The nanobody covered a surface built mainly of loops, mixing aromatic and aliphatic side chains with polar and charged ones, on a formamidopyrimidine-DNA glycosylase catalytic domain-containing protein from Chitinophagales. All structures, and all judgements of whether a mutation strengthened, weakened or preserved binding, were computed rather than measured.

Target sequence: MPEGPSILHLRSELLPFKNKIVKKAGGYGPMPTKWINGKRLLDISTWGKHLLLVFPNGTVRVHLGLFGEVIINERKKINRSFFLEFAKDEINGYVVGAEKLKASPEEVYDWRVDILSKDFDADYIKI

Starting nanobody: QVQLVESGGGLVQAGGSLRLSCAASGSIFEILVAGWYRQAPGKQRELVAAISVLDRIKYADSVKGRFTISRDNAKNTVYLQMNSLKPGDTAVYYCNLLVQIERREPEYWGQGTQVTVSS

Co-folded model of the target and the binder:
Amino acid sequence: MPEGPSILHLRSELLPFKNKIVKKAGGYGPMPTKWINGKRLLDISTWGKHLLLVFPNGTVRVHLGLFGEVIINERKKINRSFFLEFAKDEINGYVVGAEKLKASPEEVYDWRVDILSKDFDADYIKI
Amino acid sequence: QVQLVESGGGLVQAGGSLRLSCAASGSIFEILVAGWYRQAPGKQRELVAAISVLDRIKYADSVKGRFTISRDNAKNTVYLQMNSLKPGDTAVYYCNLLVQIERREPEYWGQGTQVTVSS
């Protein structure tokens, strides 16, 4: 586990993308991504060690796990697990898990409660 | 399409050594993360060691200095060298691989191999 509040720092680095339109989403991960194309990134939040990317028609939960990295405007030699490409910039996730949650921002609260009841440890509650 | 073949478990006296192997068969592009987990009777499955495609390694505190994870990319095989074994290391050990195949990143688990350390 990386030391320090790396997920909160990542959120702050990603805030400039709030309200920008995703031109293309993709990646080698199992989550279908076409539903994100053409959508505005409405909000970026965190919950425990999870990054939440909120769109009008769903929320992407990104989990970095032990070795995940999310980097801006830079590509490594391996294939991206998940990515968002904007007009001039891109967000690239490597060795990350990504999944689609709930259809609207109003439902994100219920998702957070569900995660606490299943697999979340006490440290994630302190978001 | 991908099968994991685990080997190397068994019965060993305290202080002894075992080497676990996990070979991935099938066409894969890359092993992104390889890990060994263990589960003792009545306990939760816990991480023992993991290694990433970029050679970053993590060990459980209880095995640091005694266990070594490594990989051989040419053989798509991951190893766990277990030295100075203790009765508390007795568990079923599971190999876990996160791989890239074509345009997917599936996760695979082995069936588990028993390691029993007698005092």

Numbering was sequential along each chain, with no antibody scheme. Initially, the binder's CDR1 and CDR2 met target Phe67, CDR2 also reached Leu66, Glu69, Lys76 and Ile78, and CDR3 lay against Tyr28, Asn79 and Ser81.

## Round 1: I51Y/K58T

In the binder's CDR2, Ile51 grazed target Phe67 and Lys58 packed against target Leu66. With I51Y/K58T, the binder was predicted to bind far less avidly. No reliable pose emerged. The bulky tyrosine may have distorted the loop, or threonine may have been too short to reach Leu66, but the two effects could not be separated.

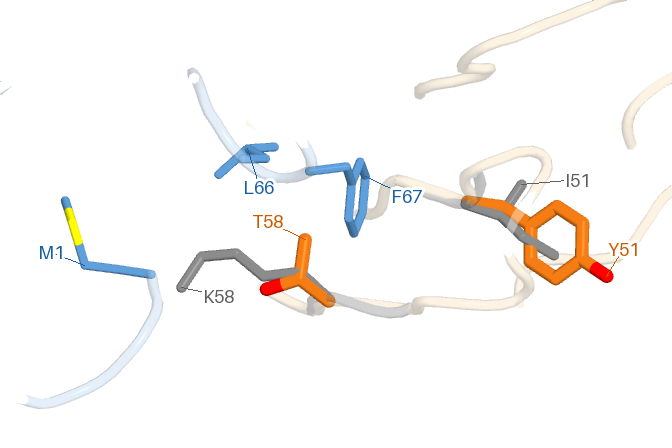
I51Y/K58T overlaid on the earlier pose near Leu66 and Phe67, with old side chains gray, new ones orange and target residues blue. Here and below, any dashes link polar atoms that lie close in one sampled model; the discussion ignores those that don't recur across predictions.

## Round 2: E105D

Glu105, in CDR3, lay against target Tyr28 and Ser81 and hydrogen-bonded to the serine. With E105D in place, modelled engagement was far poorer than for the starting design, and the binder could not be placed with confidence. Aspartate keeps the charge but is one methylene shorter, suggesting that reach mattered here.

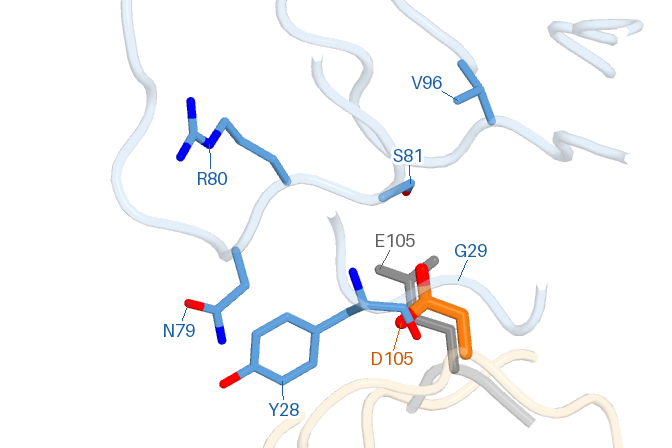
E105D overlaid on the earlier pose near target Tyr28, Asn79 and Ser81.

## Round 3: I51V/K58R

This round paired conservative mutations at binder Ile51, at the margin of target Phe67, and Lys58, against target Leu66. Predicted binding stayed about level with I51V/K58R, and the pair was not kept. Val51 still only brushed Phe67, while Arg58 packed on Phe67 instead of Leu66, apparently exchanging one nonpolar contact for a comparable one.

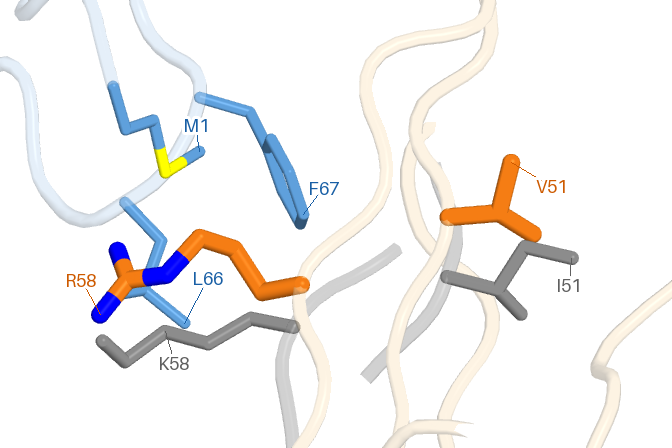
I51V/K58R beside target Leu66 and Phe67.

## Round 4: V33F

Val33, in CDR1, rested on target Phe67. With V33F, the binder was expected to hold the target much more weakly, and no dependable pose was found. Although aromatic rings often pack well together, a space that fitted valine probably could not admit a second ring.

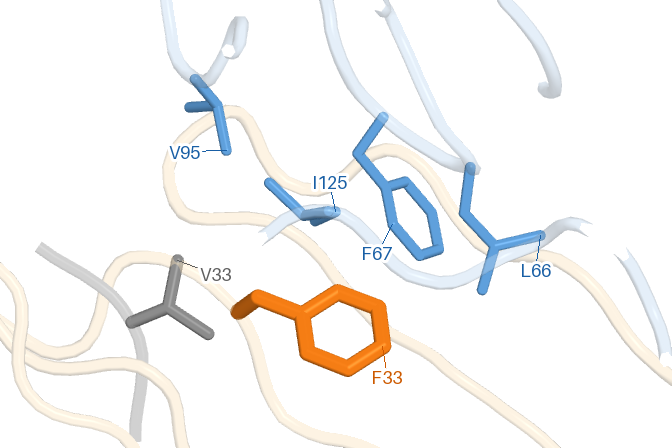
V33F near target Leu66, Phe67 and Val95.

## Round 5: V53Y

Val53, in CDR2, packed against target Ile78. With V53Y in place, the target was predicted to be engaged far better, and this became the best design so far. Tyr53 touched both Ile78 and Val95. Binder Leu32 also gained contact with Ile78, and binder Gln100 with Asn79, although the salt bridge from binder Arg56 to target Glu69 was lost. Fuller coverage of the aliphatic patch may have contributed, as may the tyrosine's polar tip.

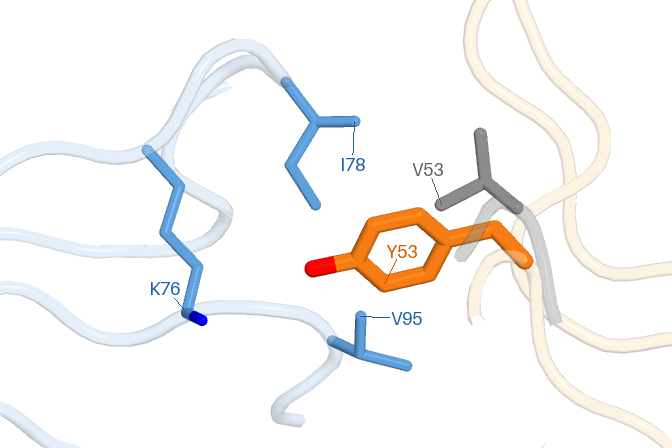
V53Y among target Lys76, Ile78 and Val95.

## Round 6: R103F/E105D

In CDR3, Arg103 skimmed target Tyr28. Glu105 packed on Tyr28 and Ser81, hydrogen-bonding to Ser81 and, backbone to backbone, to Tyr28. Computed binding fell steeply with R103F/E105D, leaving no credible pose. E105D alone had done likewise, so the shortened side chain could have sufficed, and the effect of Phe103 remained unknown.

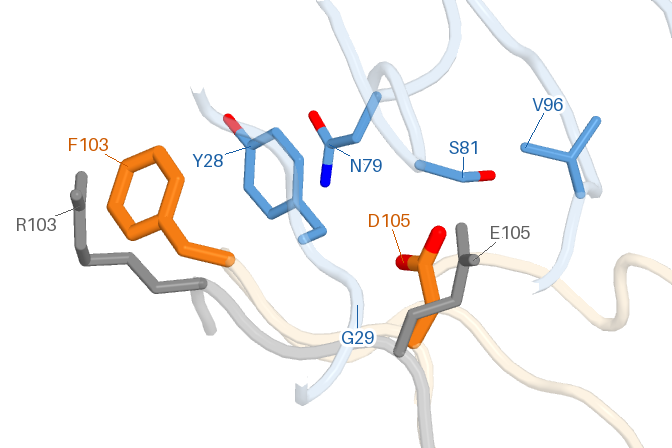
R103F/E105D near target Tyr28, Asn79 and Ser81.

## Round 7: S52V/N96I

Ser52, in CDR2, sat against target Phe67, whereas Asn96, in CDR3, had no consistent target contact. With S52V/N96I, the binder was predicted to bind much less avidly, and its placement became uncertain. A branched valine may have crowded Phe67, or isoleucine may have disturbed the base of CDR3.

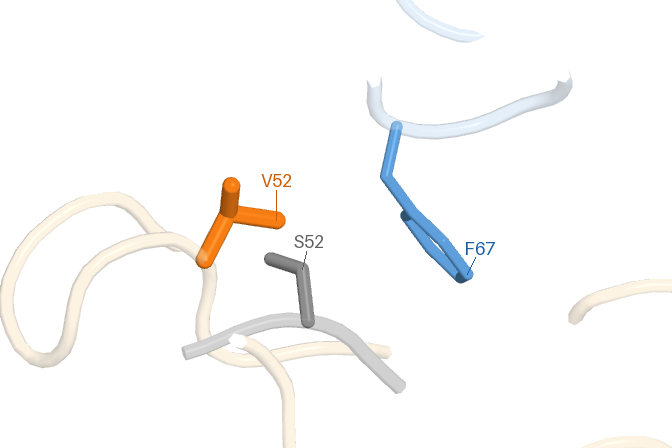
S52V beside target Phe67.

## Round 8: L98P

Leu98, in CDR3, made only glancing contact with target Val95. With L98P in place, modelled engagement was much worse than for the best design so far, with no trustworthy pose. Proline restricts the backbone and lacks an amide hydrogen, so a change in loop shape seemed a likelier cause than the loss of so faint a contact.

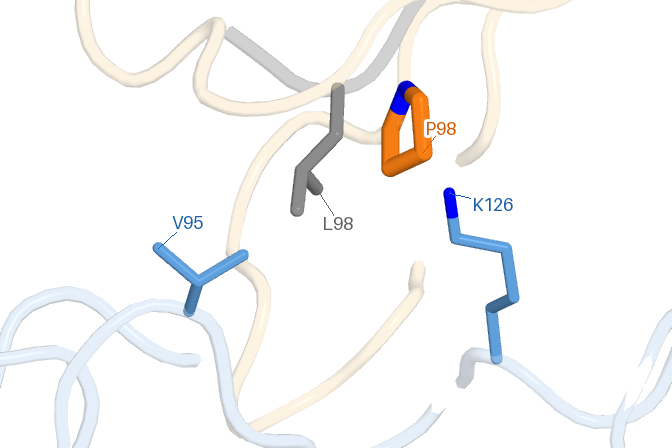
L98P overlaid on the earlier pose near target Val95 and Lys126.

## Round 9: R56W

Arg56, in CDR2, packed on target Phe67 and hydrogen-bonded to its backbone. Predicted binding dropped sharply with R56W, and the complex could not be modelled reliably. The broad, rigid indole was probably unable to lie along Phe67 as a flexible chain could.

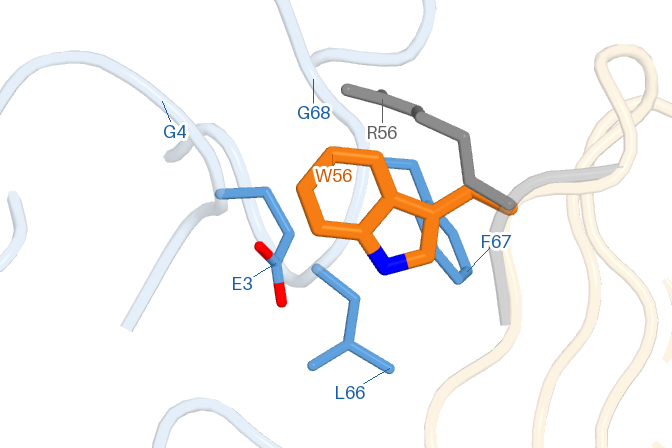
R56W overlaid on the earlier pose near target Glu3, Leu66 and Phe67.

## Round 10: Y53F

Binder Tyr53 covered target Ile78 and Val95, and this mutation removed only its hydroxyl. With Y53F, the binder was expected to bind far less avidly. Yet Phe53 touched the same residues, and the salt bridge between binder Arg56 and target Glu69 returned. The comparison implied that the hydroxyl mattered, although the contacts did not show why.

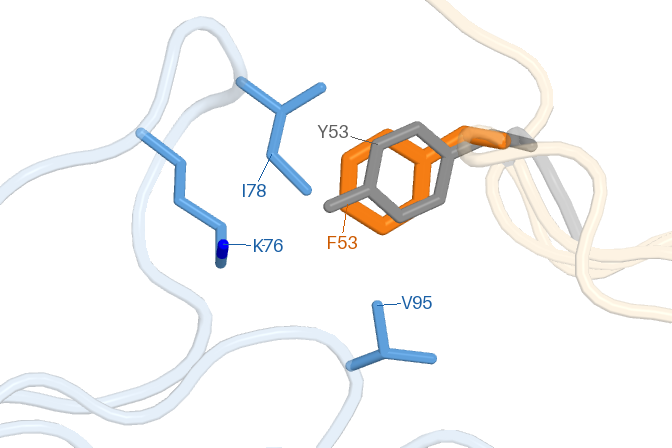
Y53F among target Lys76, Ile78 and Val95.

## Round 11: R103K

Binder Arg103 lay at the edge of the interface, just brushing target Tyr28. With R103K in place, the target was predicted to be engaged better, and the mutation joined V53Y in the best design so far. Lysine kept the positive charge and the same marginal contact, leaving the gain unexplained.

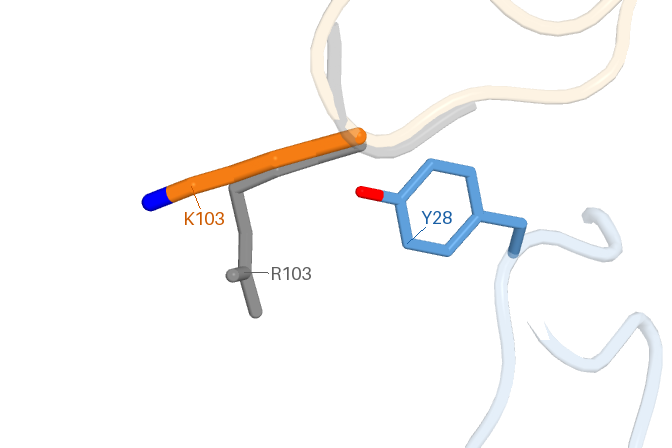
R103K beside target Tyr28.

## Round 12: R56M

In the updated design, binder Arg56 simply packed against target Phe67. Computed binding held roughly steady with R56M, and arginine was retained. Met56 preserved the packing without a charge. Taken with the tryptophan result, this suggested that a slender, flexible chain mattered more here than charge.

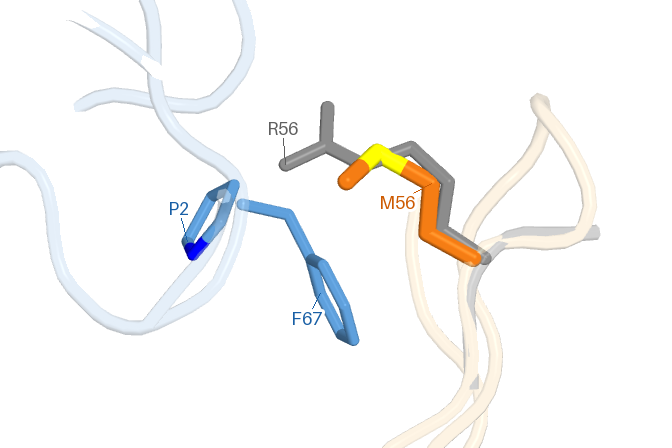
R56M near target Pro2 and Phe67, with the old binder overlaid on the new pose.

## Round 13: S52F

Binder Ser52, against target Phe67, was now mutated alone. With S52F, the binder was predicted to bind far more weakly, and no convincing pose was obtained. The position probably had little room to spare, which would also fit the earlier result with S52V/N96I.

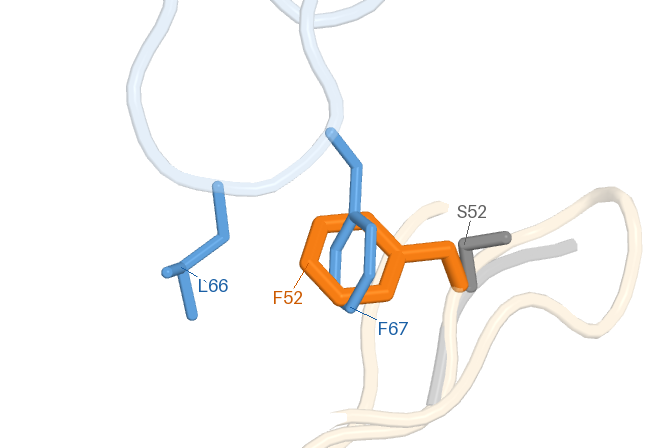
S52F overlaid on the earlier pose near target Leu66 and Phe67.

## Round 14: L54D/E105Q

Leu54, in CDR2, scarcely touched target Glu69, while Glu105, in CDR3, packed against and hydrogen-bonded with target Tyr28 and Ser81. With L54D/E105Q in place, modelled engagement surpassed that of the best design so far, and both mutations were carried forward.

Gln105 kept the packing and the backbone bond to Tyr28, but hydrogen-bonded to the backbone of Asn79 instead of to Ser81. Asp54 brought a like charge close to Glu69, normally a penalty. Elsewhere, binder Leu47 gained contact with Leu66, binder Lys58 with Phe67, and binder Arg56 again formed a salt bridge with Glu69. Binder Leu32 lost contact with Val95, and binder Gln100 lost its bond to the Asn79 backbone. Glutamine has glutamate's length and can also donate hydrogen bonds, which may have helped, but neither mutation was tested alone.

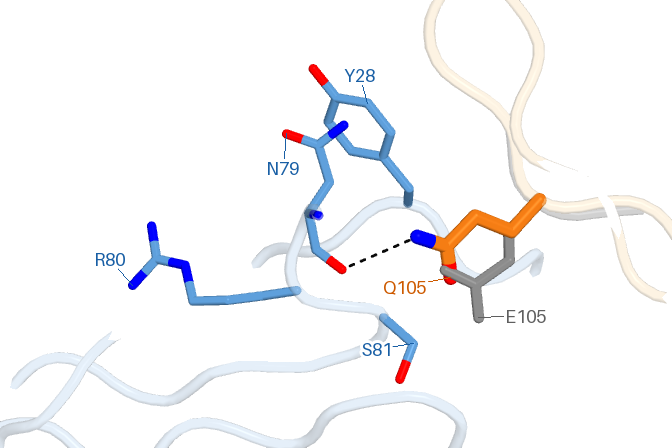
E105Q near target Tyr28, Asn79 and Ser81, with the old binder overlaid on the new pose.

## Round 15: K103V

Binder Lys103 made only a faint contact with target Tyr28. Predicted binding was essentially unchanged with K103V, and lysine stayed. Val103 grazed Tyr28 in turn, suggesting that this peripheral position needed neither length nor charge.

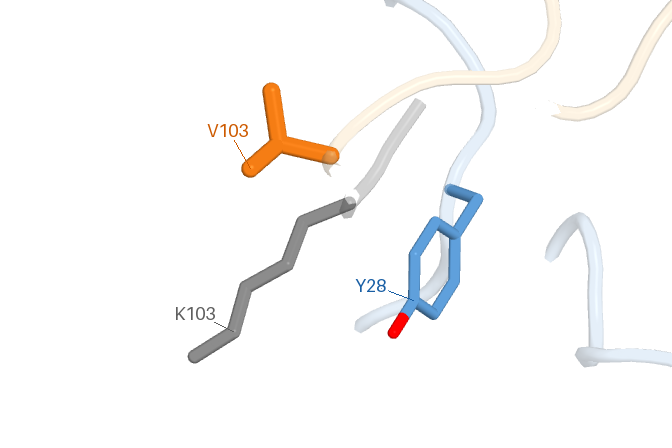
K103V beside target Tyr28.

## Round 16: Q105M

Binder Gln105 packed on target Tyr28 and Ser81 and hydrogen-bonded to the backbones of Tyr28 and Asn79. With Q105M, the binder was expected to bind less avidly, and glutamine was kept. Met105 retained the packing but lost both bonds. Binder Gln100 left Tyr28 for Ile78 and regained its bond to the Asn79 backbone. Length alone appeared insufficient without a polar end.

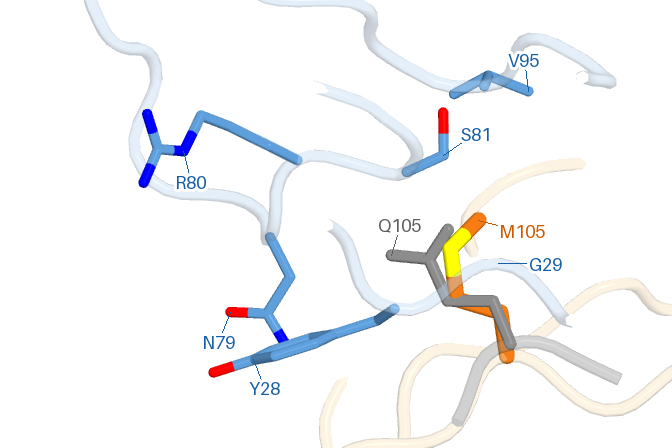
Q105M near target Tyr28, Asn79 and Ser81.

## The resulting design and the target's preferences

The best design overall carried V53Y/L54D/R103K/E105Q. It had a confidently modelled interface and was predicted to bind far better than the starting nanobody.

Final nanobody: QVQLVESGGGLVQAGGSLRLSCAASGSIFEILVAGWYRQAPGKQRELVAAISYDDRIKYADSVKGRFTISRDNAKNTVYLQMNSLKPGDTAVYYCNLLVQIEKRQPEYWGQGTQVTVSS

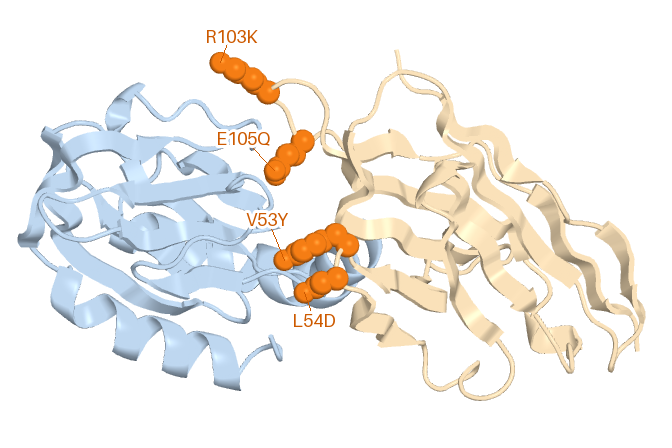
The final complex, with the target pale blue, the binder pale orange and side chains that differ from the start as orange spheres.

Around target Leu66 and Phe67, the predictions favored close packing by small binder residues (Val33, Ala50 and Ser52), supported by Leu47 and by long, flexible chains at 56 and 58. Arg56 and Lys58 finally formed salt bridges with target Glu69 and Glu3, although methionine had served at 56 when that bridge was absent. Over target Ile78 and Val95, they favored tyrosine specifically at binder position 53, with Leu32 alongside.

At target Tyr28, Asn79 and Ser81, the predictions favored a long, polar side chain at binder position 105, with Gln100 also hydrogen-bonding to Asn79. Lysine or valine suited the peripheral position 103, while the value of Asp54 remained unresolved. They argued against aspartate or methionine at 105, proline at 98, phenylalanine at 53, and large rings at 33, 52 or 56, where the binder closed around Phe67.